The target, a secreted protein from Streptomycetaceae or possibly one domain of it: MSAAVAGLATLAGVSVAAADDPPTTPPASAPPVAVEDYGYPQADRILTEKGIKLKKGDGHILLVDCDQTAQQIRVQTVKDDSVGRQGTYCFEALAKTGRLTLELPRVFAVEAADHPVSADLTANGETTTVNVPQGGFESVGEGTVGGARSVLVELRVTG

The starting design, a 63-residue helical minibinder: NREVRRLAQEALEAARAAGDETLQAMFDFVAELLRRGGLSKKVLQKTEIAYYLYGRELERRRQ

Computed backbone of the complex, before any changes:
Amino acid sequence: MSAAVAGLATLAGVSVAAADDPPTTPPASAPPVAVEDYGYPQADRILTEKGIKLKKGDGHILLVDCDQTAQQIRVQTVKDDSVGRQGTYCFEALAKTGRLTLELPRVFAVEAADHPVSADLTANGETTTVNVPQGGFESVGEGTVGGARSVLVELRVTG
Amino acid sequence: NREVRRLAQEALEAARAAGDETLQAMFDFVAELLRRGGLSKKVLQKTEIAYYLYGRELERRRQ
């Protein structure tokens, strides 16, 4: 029998006859200019409503509602209602690699889920990179010995 | 062992350096990790050390 097409037209020894499915992939027509990142959708509203500035990404890292039963990248901050900053921000990785630039002040820990994560934080004009193993967490910024208040400026999924 | 001592030293020094608000947030984080469960042995050990030492510093500040 056919799975939406004449796929079982060869009953008993049946193979799929090609139905008129159009190609599901778009044509390969990208110009040589690589547009690797694009603006995060609804970024202005998210900043107003959730206190996090999302900038550009490759679409593989999405801000989501926190769910303790899900595989989520979890970023811990010092909560501040006066500026709308939440204590925890959660992200879903849609691929084994991904990139998202952002601005989130006062981050003190980063937790990875089913993929390792790399994070860039800026303090006092200097950027440091912290690698977080799959299923682990790392203290960062003011969560570390002598650490300054730091701004998370990039998240990457790295495997 | 050396890894436990290293983790404990780092957690204690970070706790002592943190302001009250930050330390409370750090403690609440590791407490939630323990409540959620599902941590590997290595991550659990790190989390338990932080929970104990952050909590001890919070208590010390209340005296």
């Amino acid at each position: 029998m056919s799975a939406a097409v004449a796929g079982l037209a060869t009953l008993a020894g049946v193979s799929v006859a090609a139905a008129d499915d159009p190609p599901t992939t778009p044509p390969a027509s990208a110009p040589p200019v690589a547009v690797e990142d694009y603006g995060y959708p609804q970024a202005d509203r998210i900043l107003t409503e959730k206190g996090i500035k999302l900038k550009k990404g490759d679409g593989h890292i999405l801000l989501v509602d926190c769910d303790q039963t899900a595989q989520q990248i979890r970023v811990q901050t010092v909560k501040d209602d006066s500026v709308g900053r939440q204590g925890t921000y959660c992200f879903e990785a849609l691929a084994k690699t991904g990139r998202l630039t952002l601005e989130l002040p006062r981050v003190f820990a980063v937790e990875a889920a089913d993929h390792p994560v790399s994070a860039d934080l800026t303090a006092n004009g200097e950027t440091t990179t912290v690698n977080v193993p799959q299923g682990g967490f790392e203290s960062v910024g003011e969560g570390t010995v002598g650490g300054a208040r730091s701004v998370l400026v990039e998240l990457r999924v790295t495997g | 062992n050396r890894e436990v001592r290293r983790l404990a030293q780092e957690a204690l020094e970070a706790a002592r350096a943190a302001g009250d608000e930050t330390l409370q947030a750090m403690f609440d984080f590791v407490a939630e990790l323990l409540r959620r469960g599902g941590l590997s042995k290595k991550v659990l050990q790190k989390t338990e050390i932080a929970y104990y030492l952050y909590g001890r510093e919070l208590e010390r500040r209340r005296q």

The site is a set of target strands bearing Q76, F108, A109, E111, F137 and E138, bordered by loops that carry Q68, V78, R106 and the stretch from E142 to G146. The binder's second helix lies across the strands, its first meets T144 and V145, and its third reaches F137 and E138. Residues numbered above 63 belong to the target, and the others to the binder unless stated otherwise. All structures here, and all verdicts on whether binding rises, falls or holds, are computed rather than measured.

Step 1 makes the substitutions E21D, T22D, A25E and R36E in the starting design, the first incumbent. E21 pairs with the target's R106, T22 hydrogen-bonds to R106 and E142, A25 rests on F108, and R36 forms a salt bridge with E111. In this variant, the binder's predicted hold on the target is far weaker. No reliable pose emerges, but acids placed near E142 and E111 may be repelled.

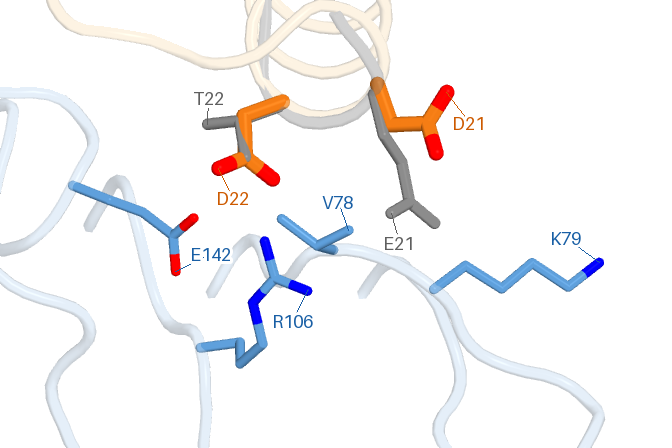
T22D and E21D, overlaid on the earlier pose near V78, R106 and E142, with old side chains gray, new ones orange and target residues blue. Here and below, any dashes link polar atoms that lie close in one sampled model; a bond that most other predictions lack is treated as absent in the text.

Step 2 combines A18D, in a binder loop that grazes E142, with E32R, where the glutamate leans on Q68. With these, the modelled complex seems much more loosely bound. R32 hydrogen-bonds to Q76 instead, while D18 remains near E142, where like charges may be costly.

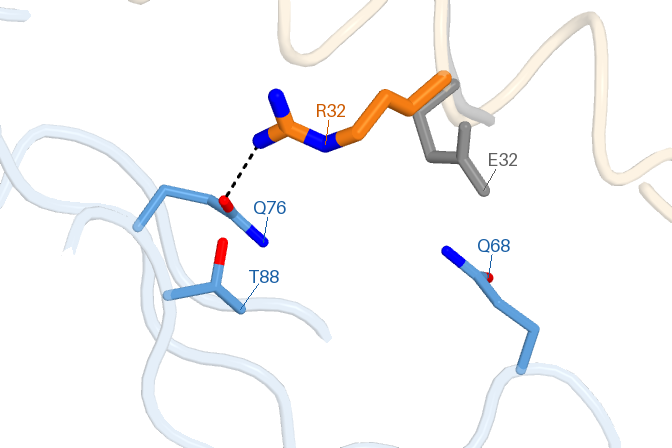
E32R with target residues Q68 and Q76.

Step 3 tries F29Y, E32N, K46R and T47V. F29 nestles among Q76, F108, A109 and F137, and E32 meets Q68. K46 bonds to the backbone of F137 and pairs with E138, while T47 skims F137. The variant is dropped, as it is predicted to bind worse. Y29 hydrogen-bonds to E111 and N32 to Q68, R46 keeps the lysine's contacts, and V47 settles against F137, so the contacts do not explain the loss.

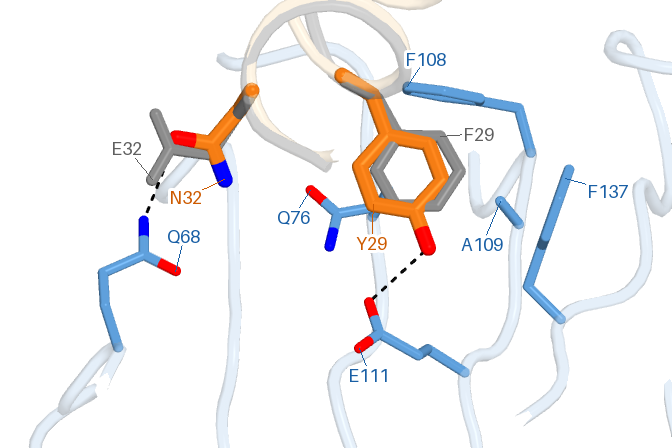
F29Y and E32N with target residues Q68, F108, E111 and F137.

Step 4 introduces A17I and R35M, at positions that lightly brush G146 and Q68, respectively. Binding-wise, the prediction is essentially unchanged, and the incumbent stays. I17 lies against V145 and M35 makes no lasting contact, which suggests small or offsetting effects at the rim.

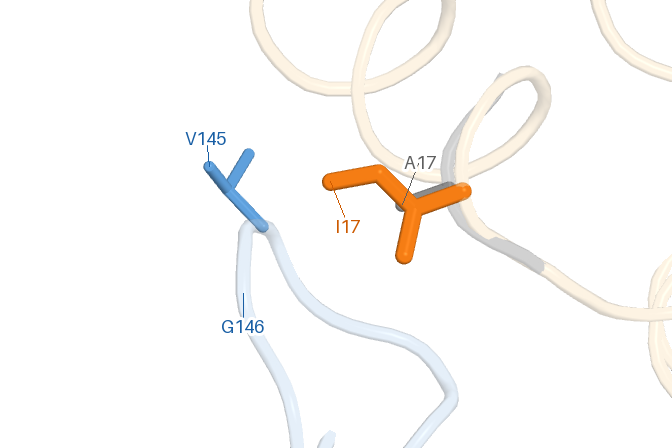
A17I with target residues V145 and G146.

Step 5 makes E13D, F29W, L33F and K46Y. E13 rests on V145, and the other three all touch F137. With this set included, the binder is expected to fall far short of the incumbent. W29 hydrogen-bonds to E111 and F33 also reaches it, but the shorter D13 nearly lets go of V145. Y46 stays against F137 without the backbone bond or the E138 salt bridge, a plausible source of the loss.

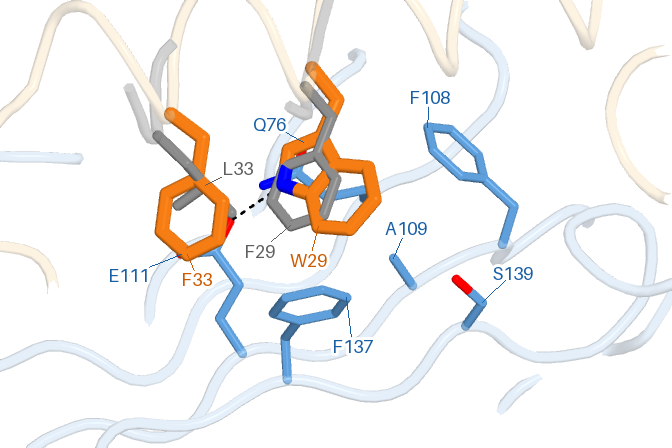
F29W and L33F with target residues F108, E111 and F137.

Step 6 pairs E21N with A25Y, early in the second helix, where E21 contacts V78 and R106 and A25 faces F108. For this variant, the modelled interface binds worse. Y25 spreads over V78, K79 and F108, but neutral N21 gives up the salt bridge. The lost charge pair may outweigh the added surface, or the ring may be too bulky here.

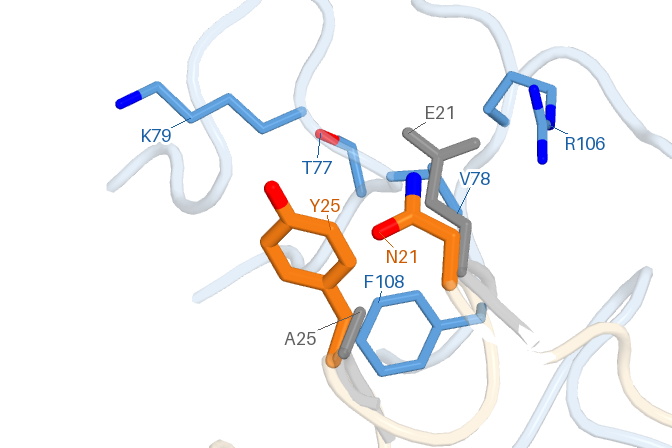
A25Y and E21N with target residues V78, K79, R106 and F108.

Step 7 brings E10L, E32M, R36F and K46R. E10 grazes V145, E32 and R36 meet Q68, and R36 and K46 pair with E111 and E138, respectively. The binder's computed hold on the target is far weaker. L10, M32 and R46 reproduce the old contacts, whereas F36 can neither hydrogen-bond to Q68 nor pair with E111, making it the likeliest cause.

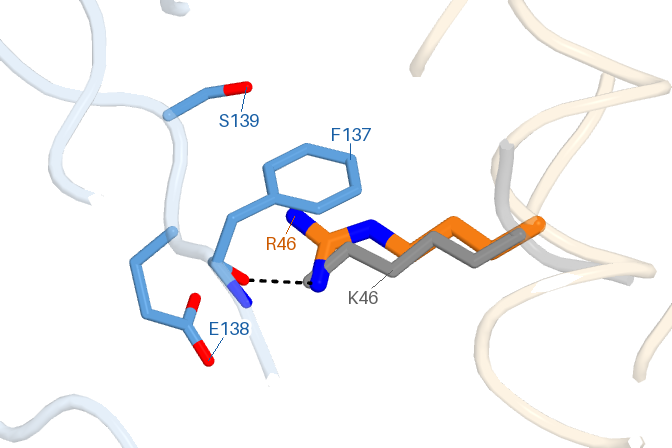
K46R with target residues F137 and E138.

Step 8 places R5Q and A17S in the first helix. R5 has no regular partner on the target, and A17 just reaches G146. With this pair, the modelled complex seems more tightly bound, and the variant becomes the incumbent. S17 hydrogen-bonds to the backbone of T144 and G146, and nearby A14 gains contact with V145. A small hydroxyl suits a loop's exposed backbone and probably explains the gain, although Q5, still off the interface, is not tested separately.

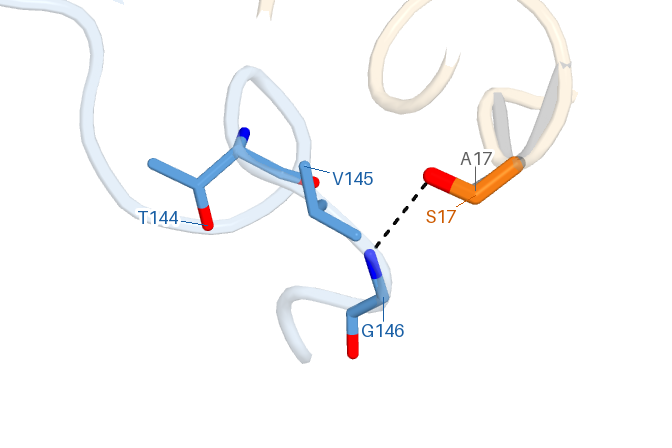
A17S with target residues T144, V145 and G146.

Step 9 tries F29W and E32D, replacing the ring between F108 and F137 and the glutamate beside Q68. The prediction is no real gain or loss, so neither is kept. W29 preserves the ring's contacts and hydrogen-bonds to E111, but D32 leaves the target and R36 loses its bond to Q68. These effects may cancel.

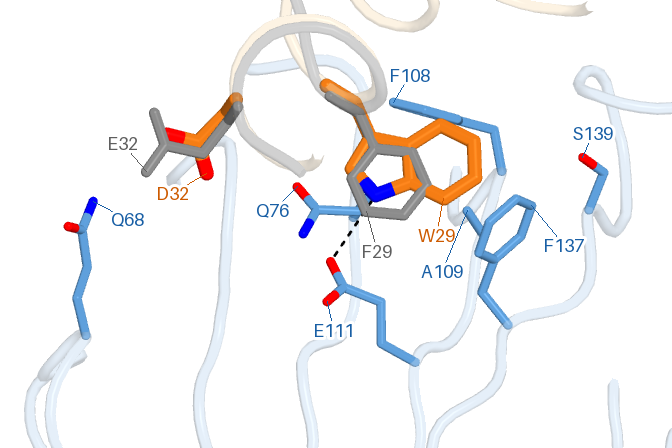
F29W and E32D with target residues Q68, F108, E111 and F137.

Step 10 makes A14M, T22H, A25F and R36Q. A14 lies against T144 and V145, T22 bonds to R106 and E142, A25 meets F108, and R36 pairs with E111. Predicted binding is severely impaired. The variant cannot be placed with confidence, though enlarging three small interface residues may well crowd the target.

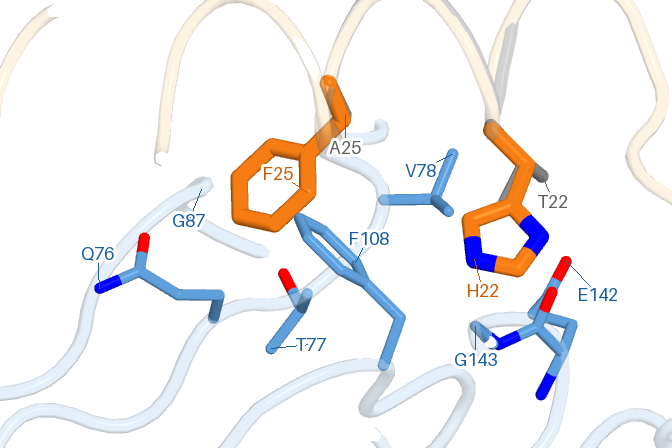
T22H and A25F, overlaid on the earlier pose near target residues V78, F108 and E142.

Step 11 combines E13D, at the contact with V145, and K46L, at the lysine that holds F137 and E138. As long as both are included, the binder is predicted to trail the incumbent by a wide margin. The pose shifts, with D13 still on V145 and L46 only brushing the target's S15. Leucine has no charged tip to make the lysine's polar bonds, which probably frees the third helix.

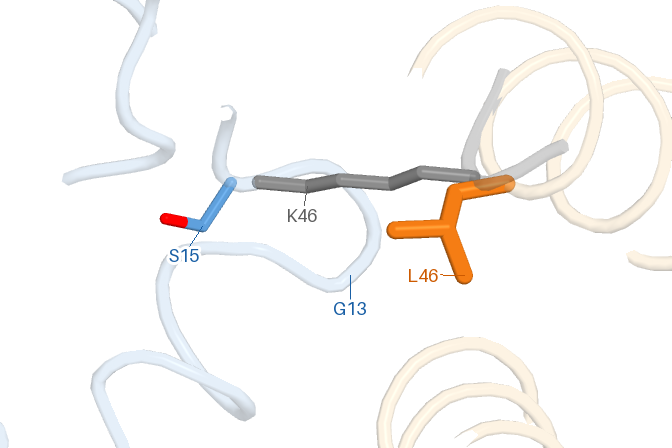
K46L near the target's G13 and S15, with the old binder overlaid on the new pose.

Step 12 introduces E13D, M26D, R36K and K46V. E13 touches V145, M26 covers F108 and G143, and R36 and K46 make their salt bridges. The resulting interface is computed to bind far worse. The binder adopts a different pose, with D26 bonded to the backbone of G146, K36 to that of K79, and D13 and V46 disengaged. Putting a charge against F108 while removing K46 may make the original arrangement untenable.

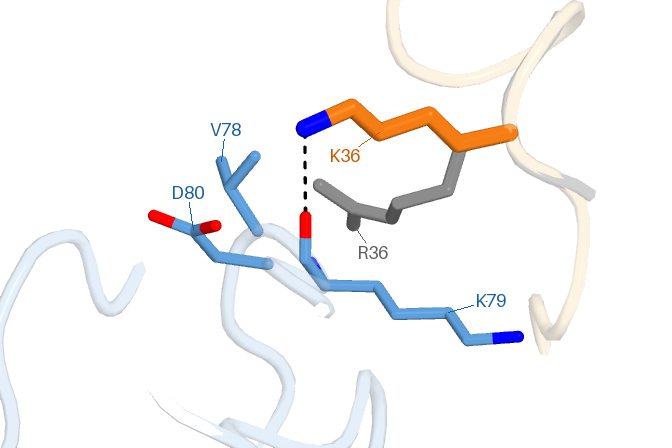
R36K near target residues V78, K79 and D80, with the old binder overlaid on the new pose.

Step 13 tries E10Y, F29T, L33Y and R36Q. E10 skims V145, F29 and L33 share F137, and R36 links Q68 and E111. In this variant, the expected hold on the target is much weaker. Y10 gains contact with T144 and V145, and Y33 with E111, but T29 no longer reaches A109 or F137, and Q36 loses the arginine's polar bonds. Extra contact elsewhere apparently cannot repay these losses.

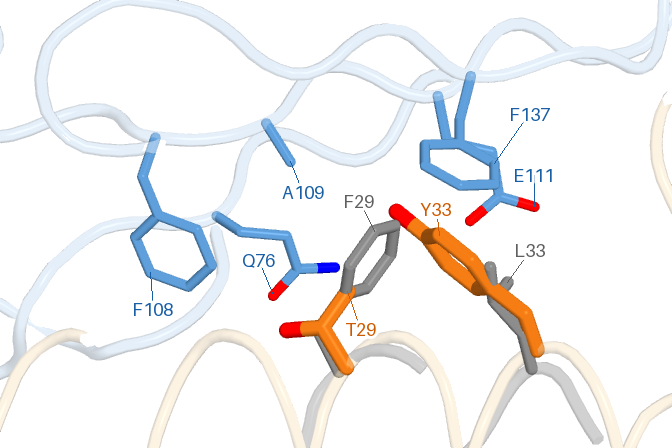
F29T and L33Y with target residues F108, A109, E111 and F137.

Step 14 makes E10L, E21Y, T22Q and T47L. E10 and T47 have only glancing contacts, while E21 and T22 lie against V78, with T22 also bonded to R106 and E142. With these substitutions, the modelled complex seems far more loosely bound. There is no trustworthy pose to inspect, but glutamine may be too long to reproduce the threonine's bonds.

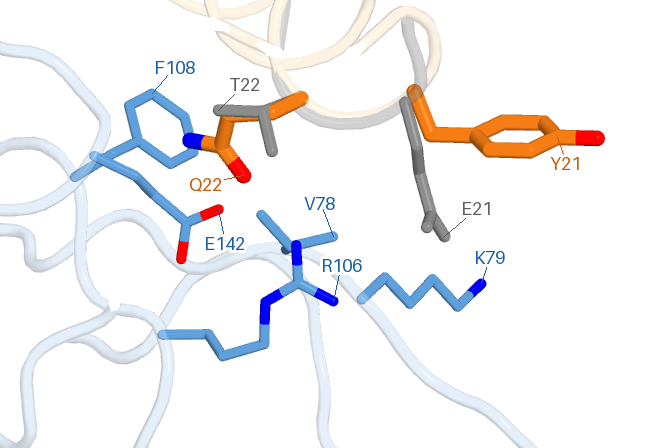
T22Q and E21Y, overlaid on the earlier pose near target residues V78, R106 and E142.

Step 15 brings E13Q, E21D, V43H and K46P. E13 meets V145, E21 meets V78, V43 lies on G136 and F137, and K46 grips F137 and E138. This variant is set aside, with much poorer predicted binding. Q13, D21 and H43 retain those partners, and D21 pairs with R106, but P46 loses the target. Proline removes the lysine's bonds and can distort a helix, so it is the main suspect.

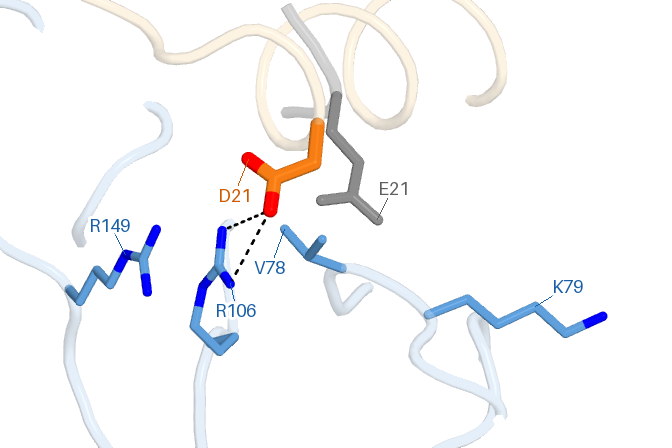
E21D with target residues V78 and R106.

Step 16 combines V4A, F29W, V30T and L53Y. Of the old residues, only F29 consistently touches the target, at Q76, F108, A109 and F137. Binding-wise, the variant is predicted to be improved, and it becomes the incumbent. W29 keeps those contacts and hydrogen-bonds to E111, as its indole NH allows, while E32 now bonds to Q68. Tryptophan may pay off here because E32 and K46 are both intact, unlike in steps 5 and 9. The other three substitutions make no persistent target contact but could contribute through the fold.

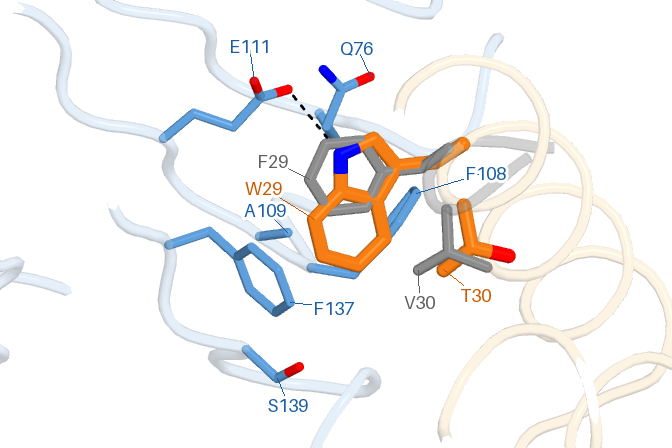
F29W and V30T with target residues Q76, F108, E111 and F137.

Step 17 introduces T22I, R36E, K46P and Y54V. T22 bonds to R106 and E142, R36 and K46 pair with E111 and E138, and Y54 grazes S139. Carrying this set, the binder is expected to underperform the incumbent badly. In a shifted pose, I22 touches F108 and E142 without hydrogen bonds, E36 holds only Q68, and P46 and V54 lose contact. Removing polar anchors at both ends of the interface is the likely cost.

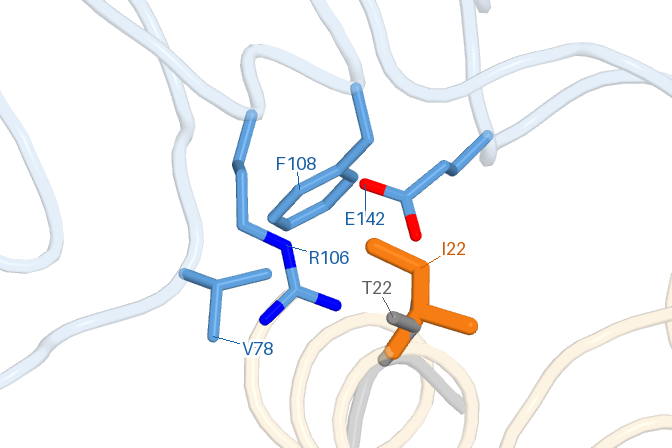
T22I with target residues R106, F108 and E142.

Step 18 pairs A14H with T47Y. A14 sits against T144 and V145, and T47 is at the edge of F137. For this variant, the interface is predicted to bind worse. H14 bonds to the backbone of E142 and T144, and Y47 rests on F137, but S17 loses its bond to G146, and E21 and T22 come away from V78. The larger side chains may make their contacts by displacing existing ones.

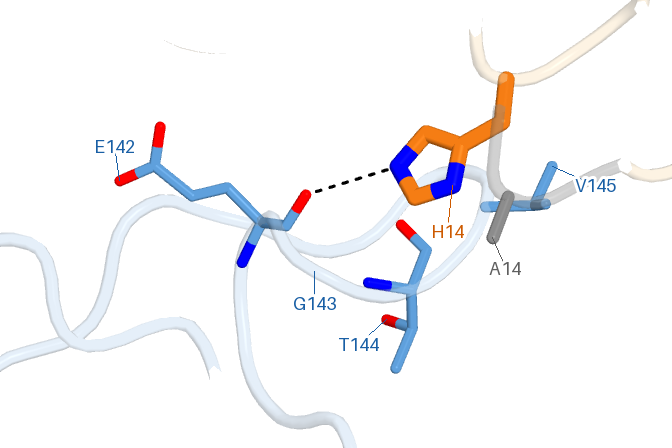
A14H with target residues E142, G143, T144 and V145.

The best design is the incumbent from step 16, which carries V4A, R5Q, A17S, F29W, V30T and L53Y. It is predicted to bind far better than the start, through a confidently modelled interface.

Its sequence: NREAQRLAQEALEAARSAGDETLQAMFDWTAELLRRGGLSKKVLQKTEIAYYYYGRELERRRQ

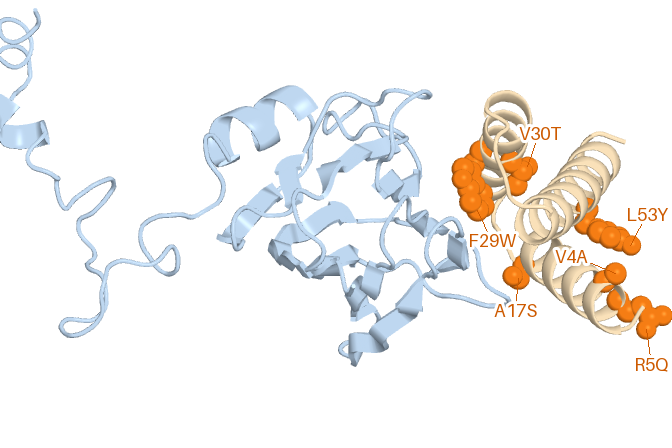
The final complex, with the target pale blue, the binder pale orange and side chains that differ from the start as orange spheres.

Against this target, the predictions favor a nonpolar center surrounded by polar anchors, though substitutions made in groups leave each position's role an inference. At the center, binder position 29 suits a large aromatic that spans the target's F108 and F137. Tryptophan also bonds to E111, but that bond alone does not guarantee a gain. A25, M26, L33 and V43 complete the cover over the two target rings. Along the target's T144 to G146 loop, the preference is for small residues, with alanine at 14 and a backbone-binding serine at 17.

The favored anchors are T22 for the target's R106 and E142, an acid at 21 near R106, E32 beside Q68, R36 for E111, and K46 for E138 and the F137 backbone. Every variant that replaces T22, R36 or K46 is predicted to bind worse, even when the charge is preserved. The predictions also argue against bulk at 14 or 25, acids facing F108 or E142, a small residue at 29, and any new contact bought at the price of these anchors.